User: How does this starting nanobody sit on its target, a DUF2635 domain-containing protein from Jeongeupia?

Target: MNKTTTKPAARGNRILVRPKPGRRVLDPETGQALPPDGAWVAARHQGHWLRRYRAGSVDFPVPAEPVTDTTKEDAA

Nanobody: QVQLQESGGGLVQAGGSLRLSCAASGSFSSIDLMGWYRQAPGKQRELVAAIESDGVTTYANSVKGRFTISRDNAANTVYLQMNSLKPEDTAVYYCNVLVEDYDGNDYSYWGQGTQVTVSS

The predicted pose of the binder on its target:
């Protein structure tokens, strides 16, 4: 639910990214705002999303089960 | 508010070169992404090239090896060097910037467009 990690979850060529509450964060691939619950965005922009994470604009939520790989819960 | 000043378009023969410039001014916290899109008559707008504040670039496949994007962060200016131009590069080119404003939100701004025409 509200668990987050320092590494984005991956599902194929996509990664899961969520804007911090009350922030409007645009997806460079589509030009549209990320939904509040997050979105699976193109992994080719992972460098962009890691920079936005370090800047405090987004977080990397842990997706609900099941996922394509083994995901372990981390304390933030 | 952000203003974009585009320049550098025009008419050129196939095989020629043009350099586009776009300077951003106004009130903003930071410019995260700068880039160029183009639209030819009867076609949808397409990404040409984009460059992030840390220098990471993205290019459309149709322009790789011919076009080079760069930015001068101190001048808030993005450049597109277009070499080996082909008639199919003919389009209106639009500067686009993604800005994080002082309220922490992203905003996208577009230039008015500059015509590039490549004659055979």

Model: It has no reliable placement, so no contacts can be assigned. All structures and outcomes here are computed predictions, with no binding measured experimentally. Numbering is sequential along each chain, and edits always refer to the binder.

User: What does E52I/D106S do?

Model: It removes acids from CDR2 and CDR3, neither with a known partner. The candidate ranks lower and remains unplaced, leaving no contacts to explain why.

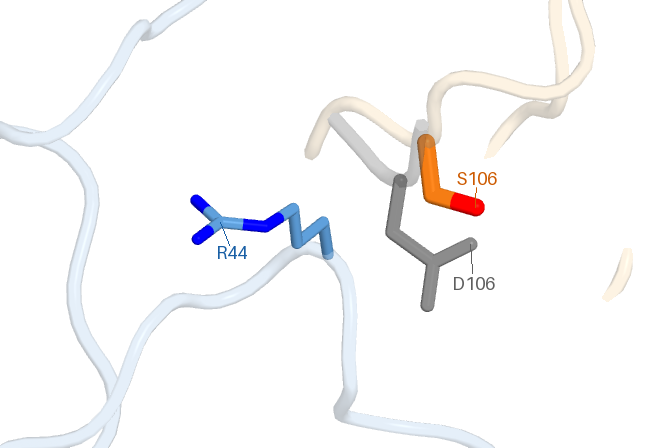
D106S near target R44, with the old binder overlaid on the new pose; old side chains are gray, new ones orange and target residues blue. These views use one predicted model apiece and draw its polar contacts as dashes; some don't hold up in repeat predictions, and the text doesn't count them.

User: And G104W/Y107I?

Model: These replace a flexible glycine and an aromatic residue in CDR3, both without assigned contacts. This ranks lower, with the pose still uncertain.

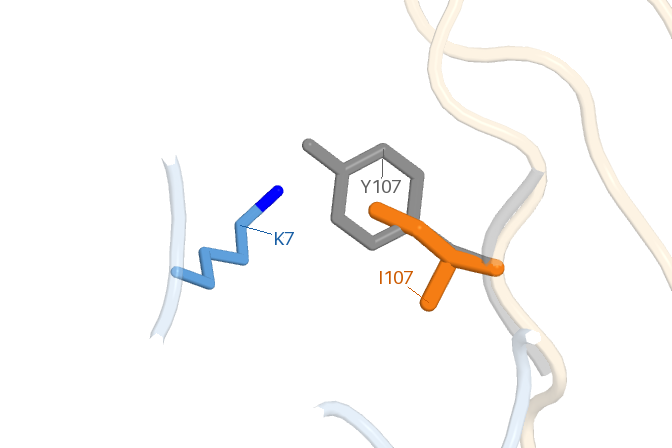
Y107I near target K7, with the old binder overlaid on the new pose.

User: What about L33K/D106E?

Model: CDR1 gains a positive charge and the CDR3 acid lengthens; neither old residue has an established partner. The ranking falls, and no clear interface emerges.

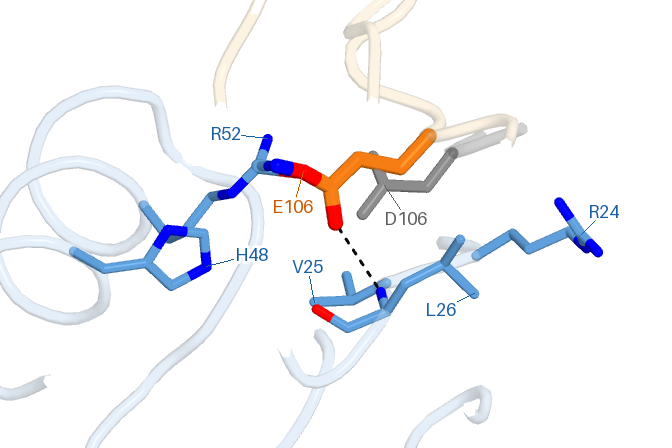
D106E with target R24, V25, L26, H48 and R52.

User: How does N105D/Y107L fare?

Model: It puts an acid and a leucine at CDR3 positions with no known contacts. It ranks below the baseline and finds no dependable pose.

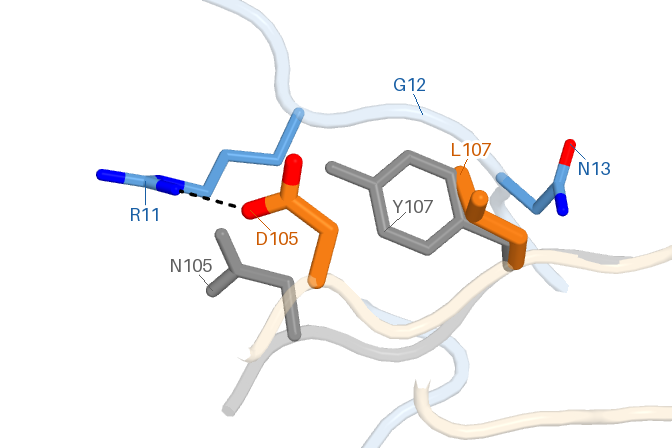
N105D/Y107L near target R11, G12 and N13, with the old binder overlaid on the new pose.

User: And S53G/D106L?

Model: CDR2 loses a hydroxyl and CDR3 an acid, neither with a defined partner. The candidate ranks lower, and without a settled placement the cause is unclear.

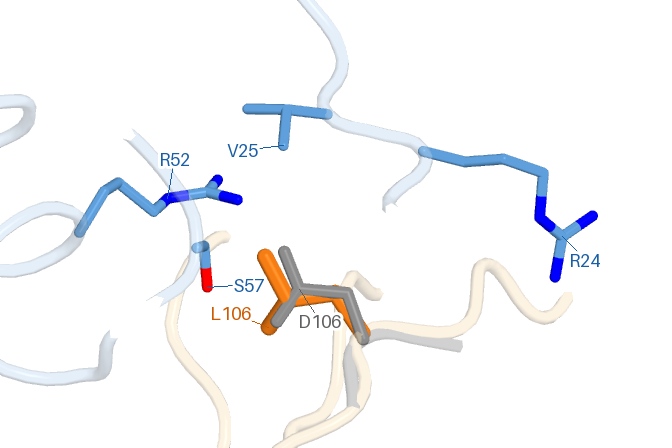
D106L near target R24, V25, R52 and S57, with the old binder overlaid on the new pose.

User: What happens with L33R/V56I?

Model: A CDR1 leucine becomes arginine and a CDR2 valine grows slightly, again with no contacts to start from. This ranks higher and becomes the baseline, now with a defined pose. R33 rests against target P28 and H48 and hydrogen-bonds to H45, while I56 grazes target G47. Arginine's long stem and polar tip may help seat the binder, though the edits are not tested separately.

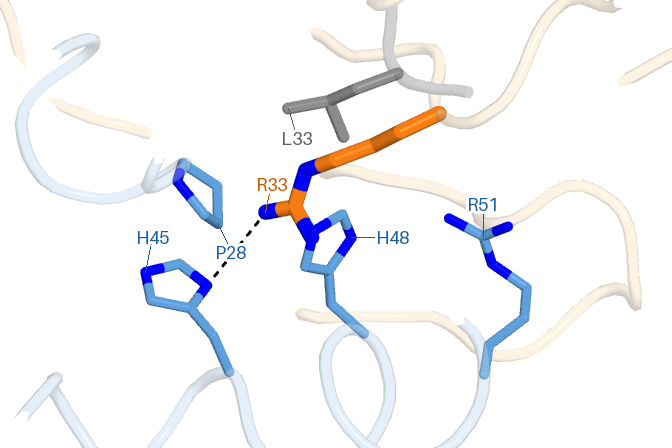
L33R with target P28, H45, H48 and R51.

User: What about L98F/N105Y?

Model: In CDR3, L98 lies against target L26, and N105 leans on target R24 and hydrogen-bonds to its backbone. The pair ranks lower, and the pose becomes uncertain. The larger aromatic rings may fit poorly where smaller side chains sit close to the target loop.

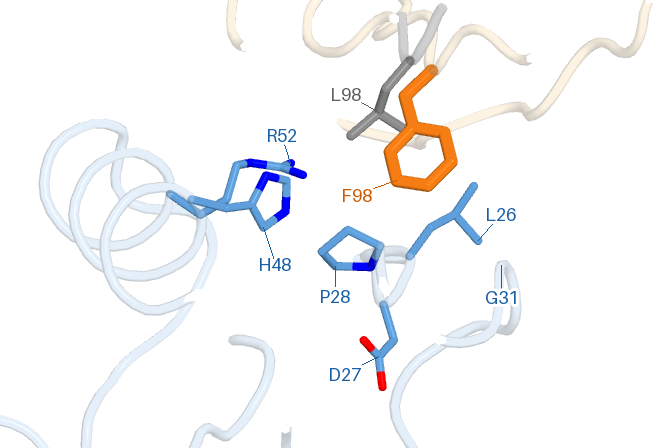
L98F with target L26, D27, P28, G31, H48 and R52.

User: And D103K/S108I?

Model: Both are in CDR3, where D103 has no lasting contact and S108 only brushes target L26. The candidate ranks higher, so both edits carry forward. I108 packs against target L26 and G31, while K103 just reaches target R23. Covering the leucine with a hydrophobic side chain plausibly helps, although K103 may contribute. The gain comes despite losing R33's bond to target H45, binder Y37's bond to the P28 backbone, and L98's packing against L26.

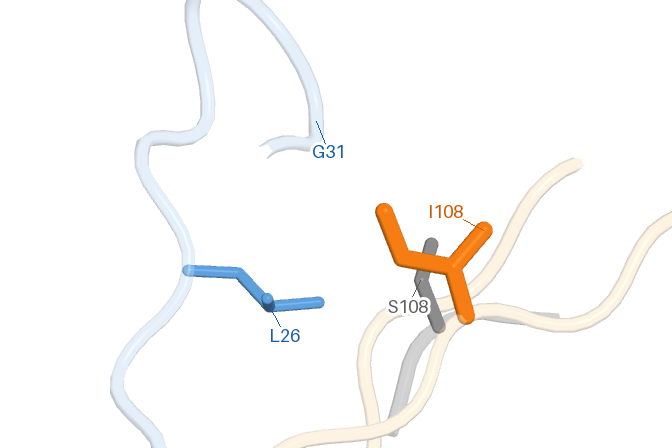
S108I with target L26 and G31.

User: How does R33L/Y107V do?

Model: R33 sits against target P28, and Y107 against target R24. The ranking drops sharply, and the binder loses its defined placement. Both replacements are shorter and may fail to reach those partners.

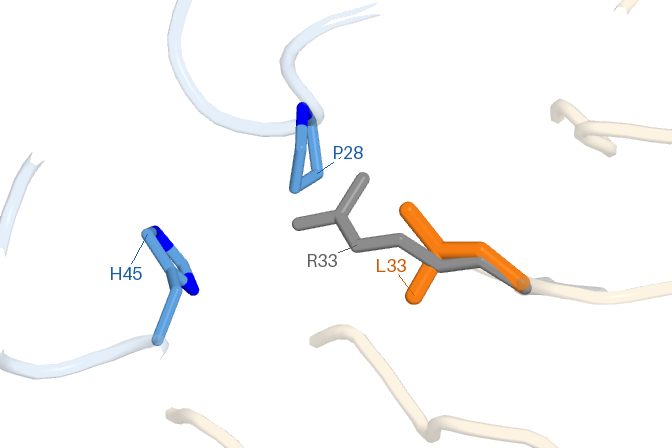
R33L with target P28 and H45, the variant overlaid on the earlier design's pose.

User: What about D106E/I108L?

Model: D106 hydrogen-bonds with target R24, including backbone to backbone, and with the backbone of L26. It also packs against target V25 and L26 and forms a salt bridge with R52. I108 covers target L26 and G31. This candidate ranks far lower, with no reliable pose. Charge and hydrophobicity are preserved, which suggests that exact length or branching matters at one or both positions.

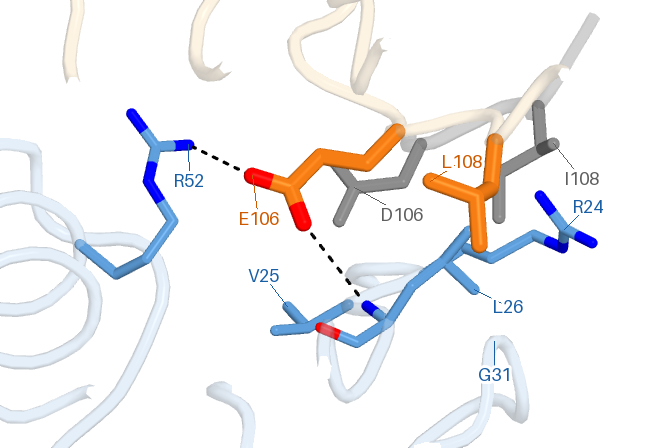
D106E/I108L with target R24, V25, L26, G31 and R52.

User: And K103G/Y107K?

Model: K103 skims target R23, while Y107 lies along target R24. It ranks lower. G103 has no stable contact and K107 only grazes target L26, although R33 regains its contacts with target H45 and H48. Losing the ring against R24, and putting a positive charge nearby, may outweigh that recovery.

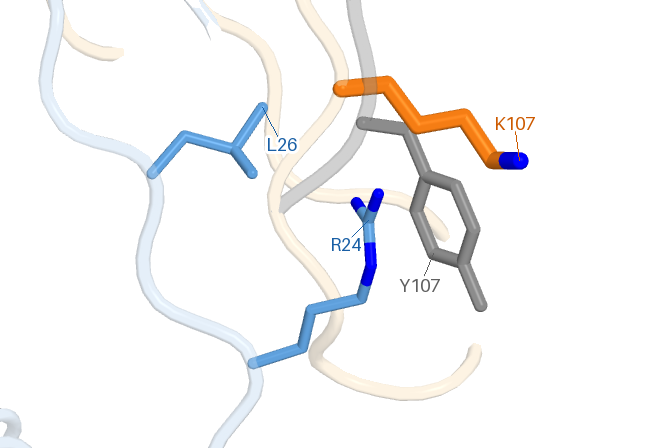
Y107K with target R24 and L26.

User: What does G104E/Y107I do?

Model: G104 lightly touches target R23 and R24, and Y107 rests on R24. The result ranks below the baseline. E104 packs against R23 and forms a salt bridge with it, but I107 holds no consistent contact. The new charge pair perhaps cannot make up for losing the tyrosine's packing or the glycine's flexibility.

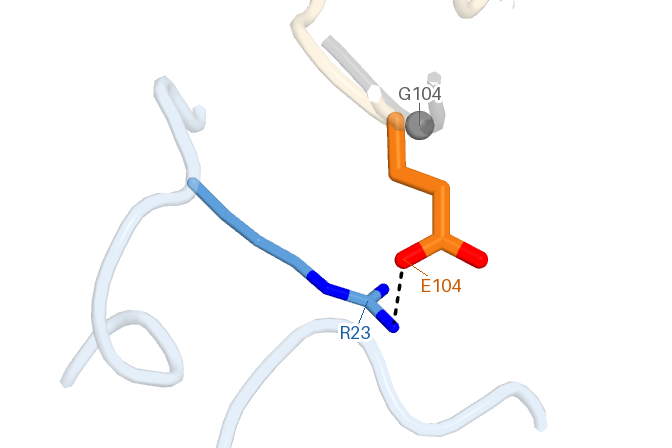
G104E with target R23.

User: And D106I/Y107I?

Model: D106 ties the target's R24 to L26 stretch to R52, with Y107 flanking R24. This ranks much lower, and no clear pose survives. Isoleucine cannot supply aspartate's salt bridge or side-chain hydrogen bonding, a likely cost alongside the missing ring.

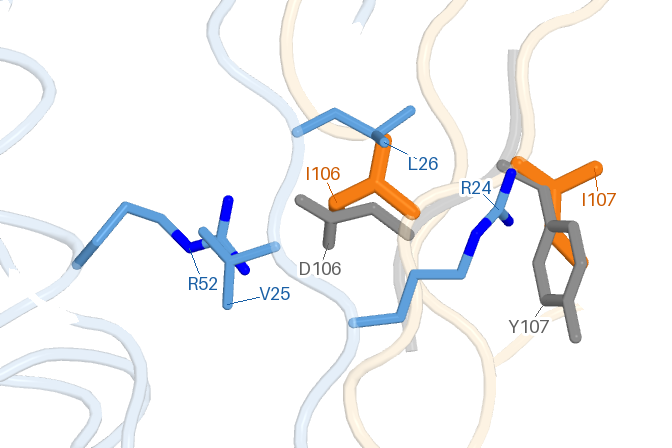
D106I/Y107I with target R24, V25, L26 and R52, the variant overlaid on the earlier design's pose.

User: What about R33L/I108S?

Model: This restores the starting residues where R33 meets target P28 and I108 meets target L26 and G31. It falls far below the baseline and cannot be placed reliably. Both retained pairs are partly undone, suggesting that K103 and I56 cannot hold the pose without those contacts.

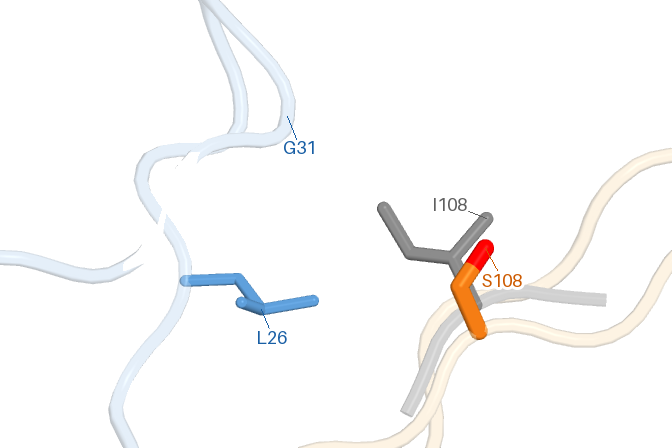
I108S with target L26 and G31.

User: How does D54V/I108Y fare?

Model: D54 in CDR2 lies against target R51, and I108 against target L26 and G31. The candidate ranks far lower, its placement uncertain. Valine removes a negative charge beside an arginine, and tyrosine may be too bulky for isoleucine's spot. Either could be responsible.

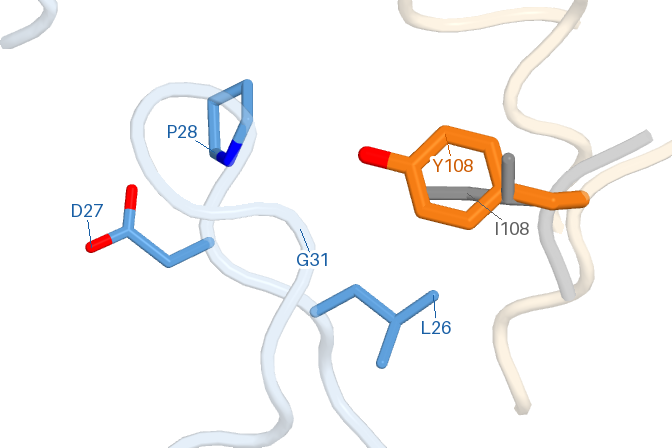
I108Y with target L26, D27, P28 and G31.

User: And D32I/R33E?

Model: In CDR1, D32 hydrogen-bonds to target H48 and forms a salt bridge with R51, while R33 contacts target P28. The pair ranks much lower. The pose shifts: I32 meets target R52, binder E52 packs against target R51, and E33 has no steady partner. Moving the acid along by one position apparently replaces neither original role.

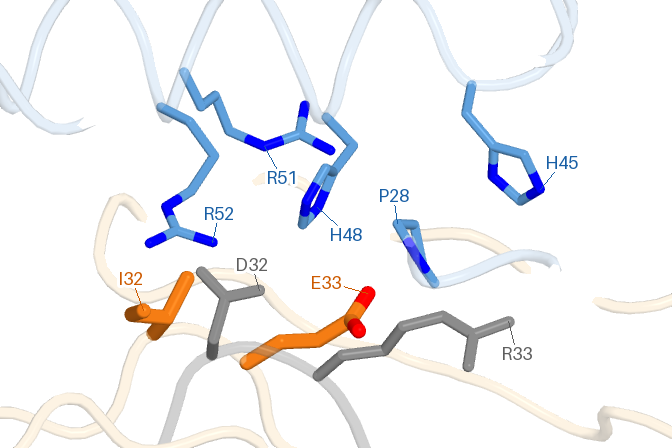
D32I/R33E with target P28, H45, H48, R51 and R52.

User: What happens with E52T/N105D?

Model: Binder E52 packs against and hydrogen-bonds to target H48, and forms a salt bridge with R51. N105 rests on target R24 and bonds to its backbone. This ranks far higher and becomes the baseline. T52 only brushes target H45, while D105 keeps asparagine's contacts. D54 takes up a salt bridge with target R51 as D32 loses its own; D32 now packs against target H48, and R33 bonds to the P28 backbone.

The smaller threonine may let neighboring residues settle, and D105 may suit the positive charge around R24. N105D also appears in a lower-ranking candidate, with Y107L on the unplaced start, so neither edit can take sole credit.

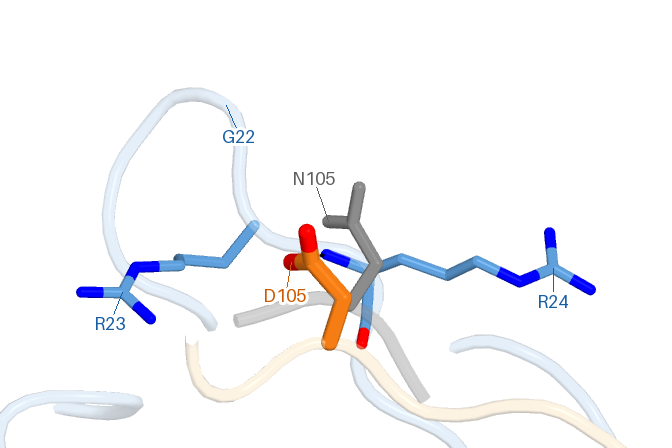
N105D with target G22, R23 and R24.

User: Which design is best overall, and what does this target want?

Model: The best carries L33R/E52T/V56I/D103K/N105D/S108I. It ranks far above the start and has a confidently predicted interface.

Sequence: QVQLQESGGGLVQAGGSLRLSCAASGSFSSIDRMGWYRQAPGKQRELVAAITSDGITTYANSVKGRFTISRDNAANTVYLQMNSLKPEDTAVYYCNVLVEDYKGDDYIYWGQGTQVTVSS

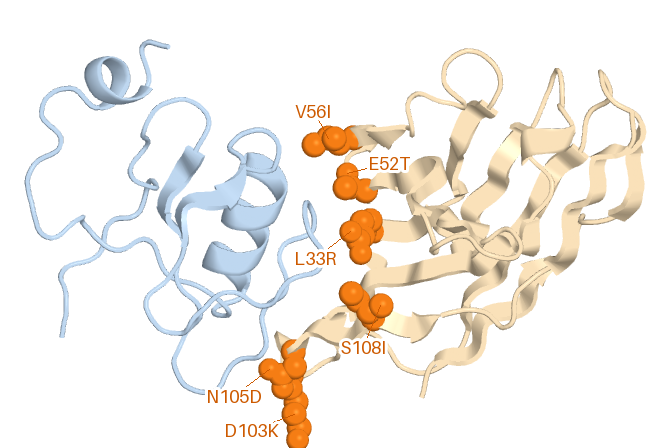
The whole final complex, with the target pale blue, the binder pale orange and side chains that differ from the start as orange spheres.

The predictions favor a CDR3 that follows the target loop from R23 to L26. At its center is the short acid D106, bonding to that loop's backbone and pairing with target R52. D105 and aromatic Y107 lie against target R24, while hydrophobic L98 and I108 cover L26. E100 adds a salt bridge to target R52, and the backbones of K103 and G104 bond to R23 and R52 respectively.

In CDR1 and CDR2, they favor acids facing the target's helical arginines, D32 with R52 and D54 with R51, and a long R33 reaching the P28 backbone. Binder S53 and T58 hydrogen-bond to target R51 and R44, I56 packs against R44 and H45, and a small threonine at binder position 52 appears to suit this arrangement.

The predictions argue against replacing R33, D106, Y107 or I108, even with similar residues, and against aromatic bulk at 98 and 105, though all this evidence comes from paired edits. They also caution against adding acids indiscriminately: on this arginine-rich surface, an extra salt bridge need not improve predicted binding, and placement seems to matter as much as charge.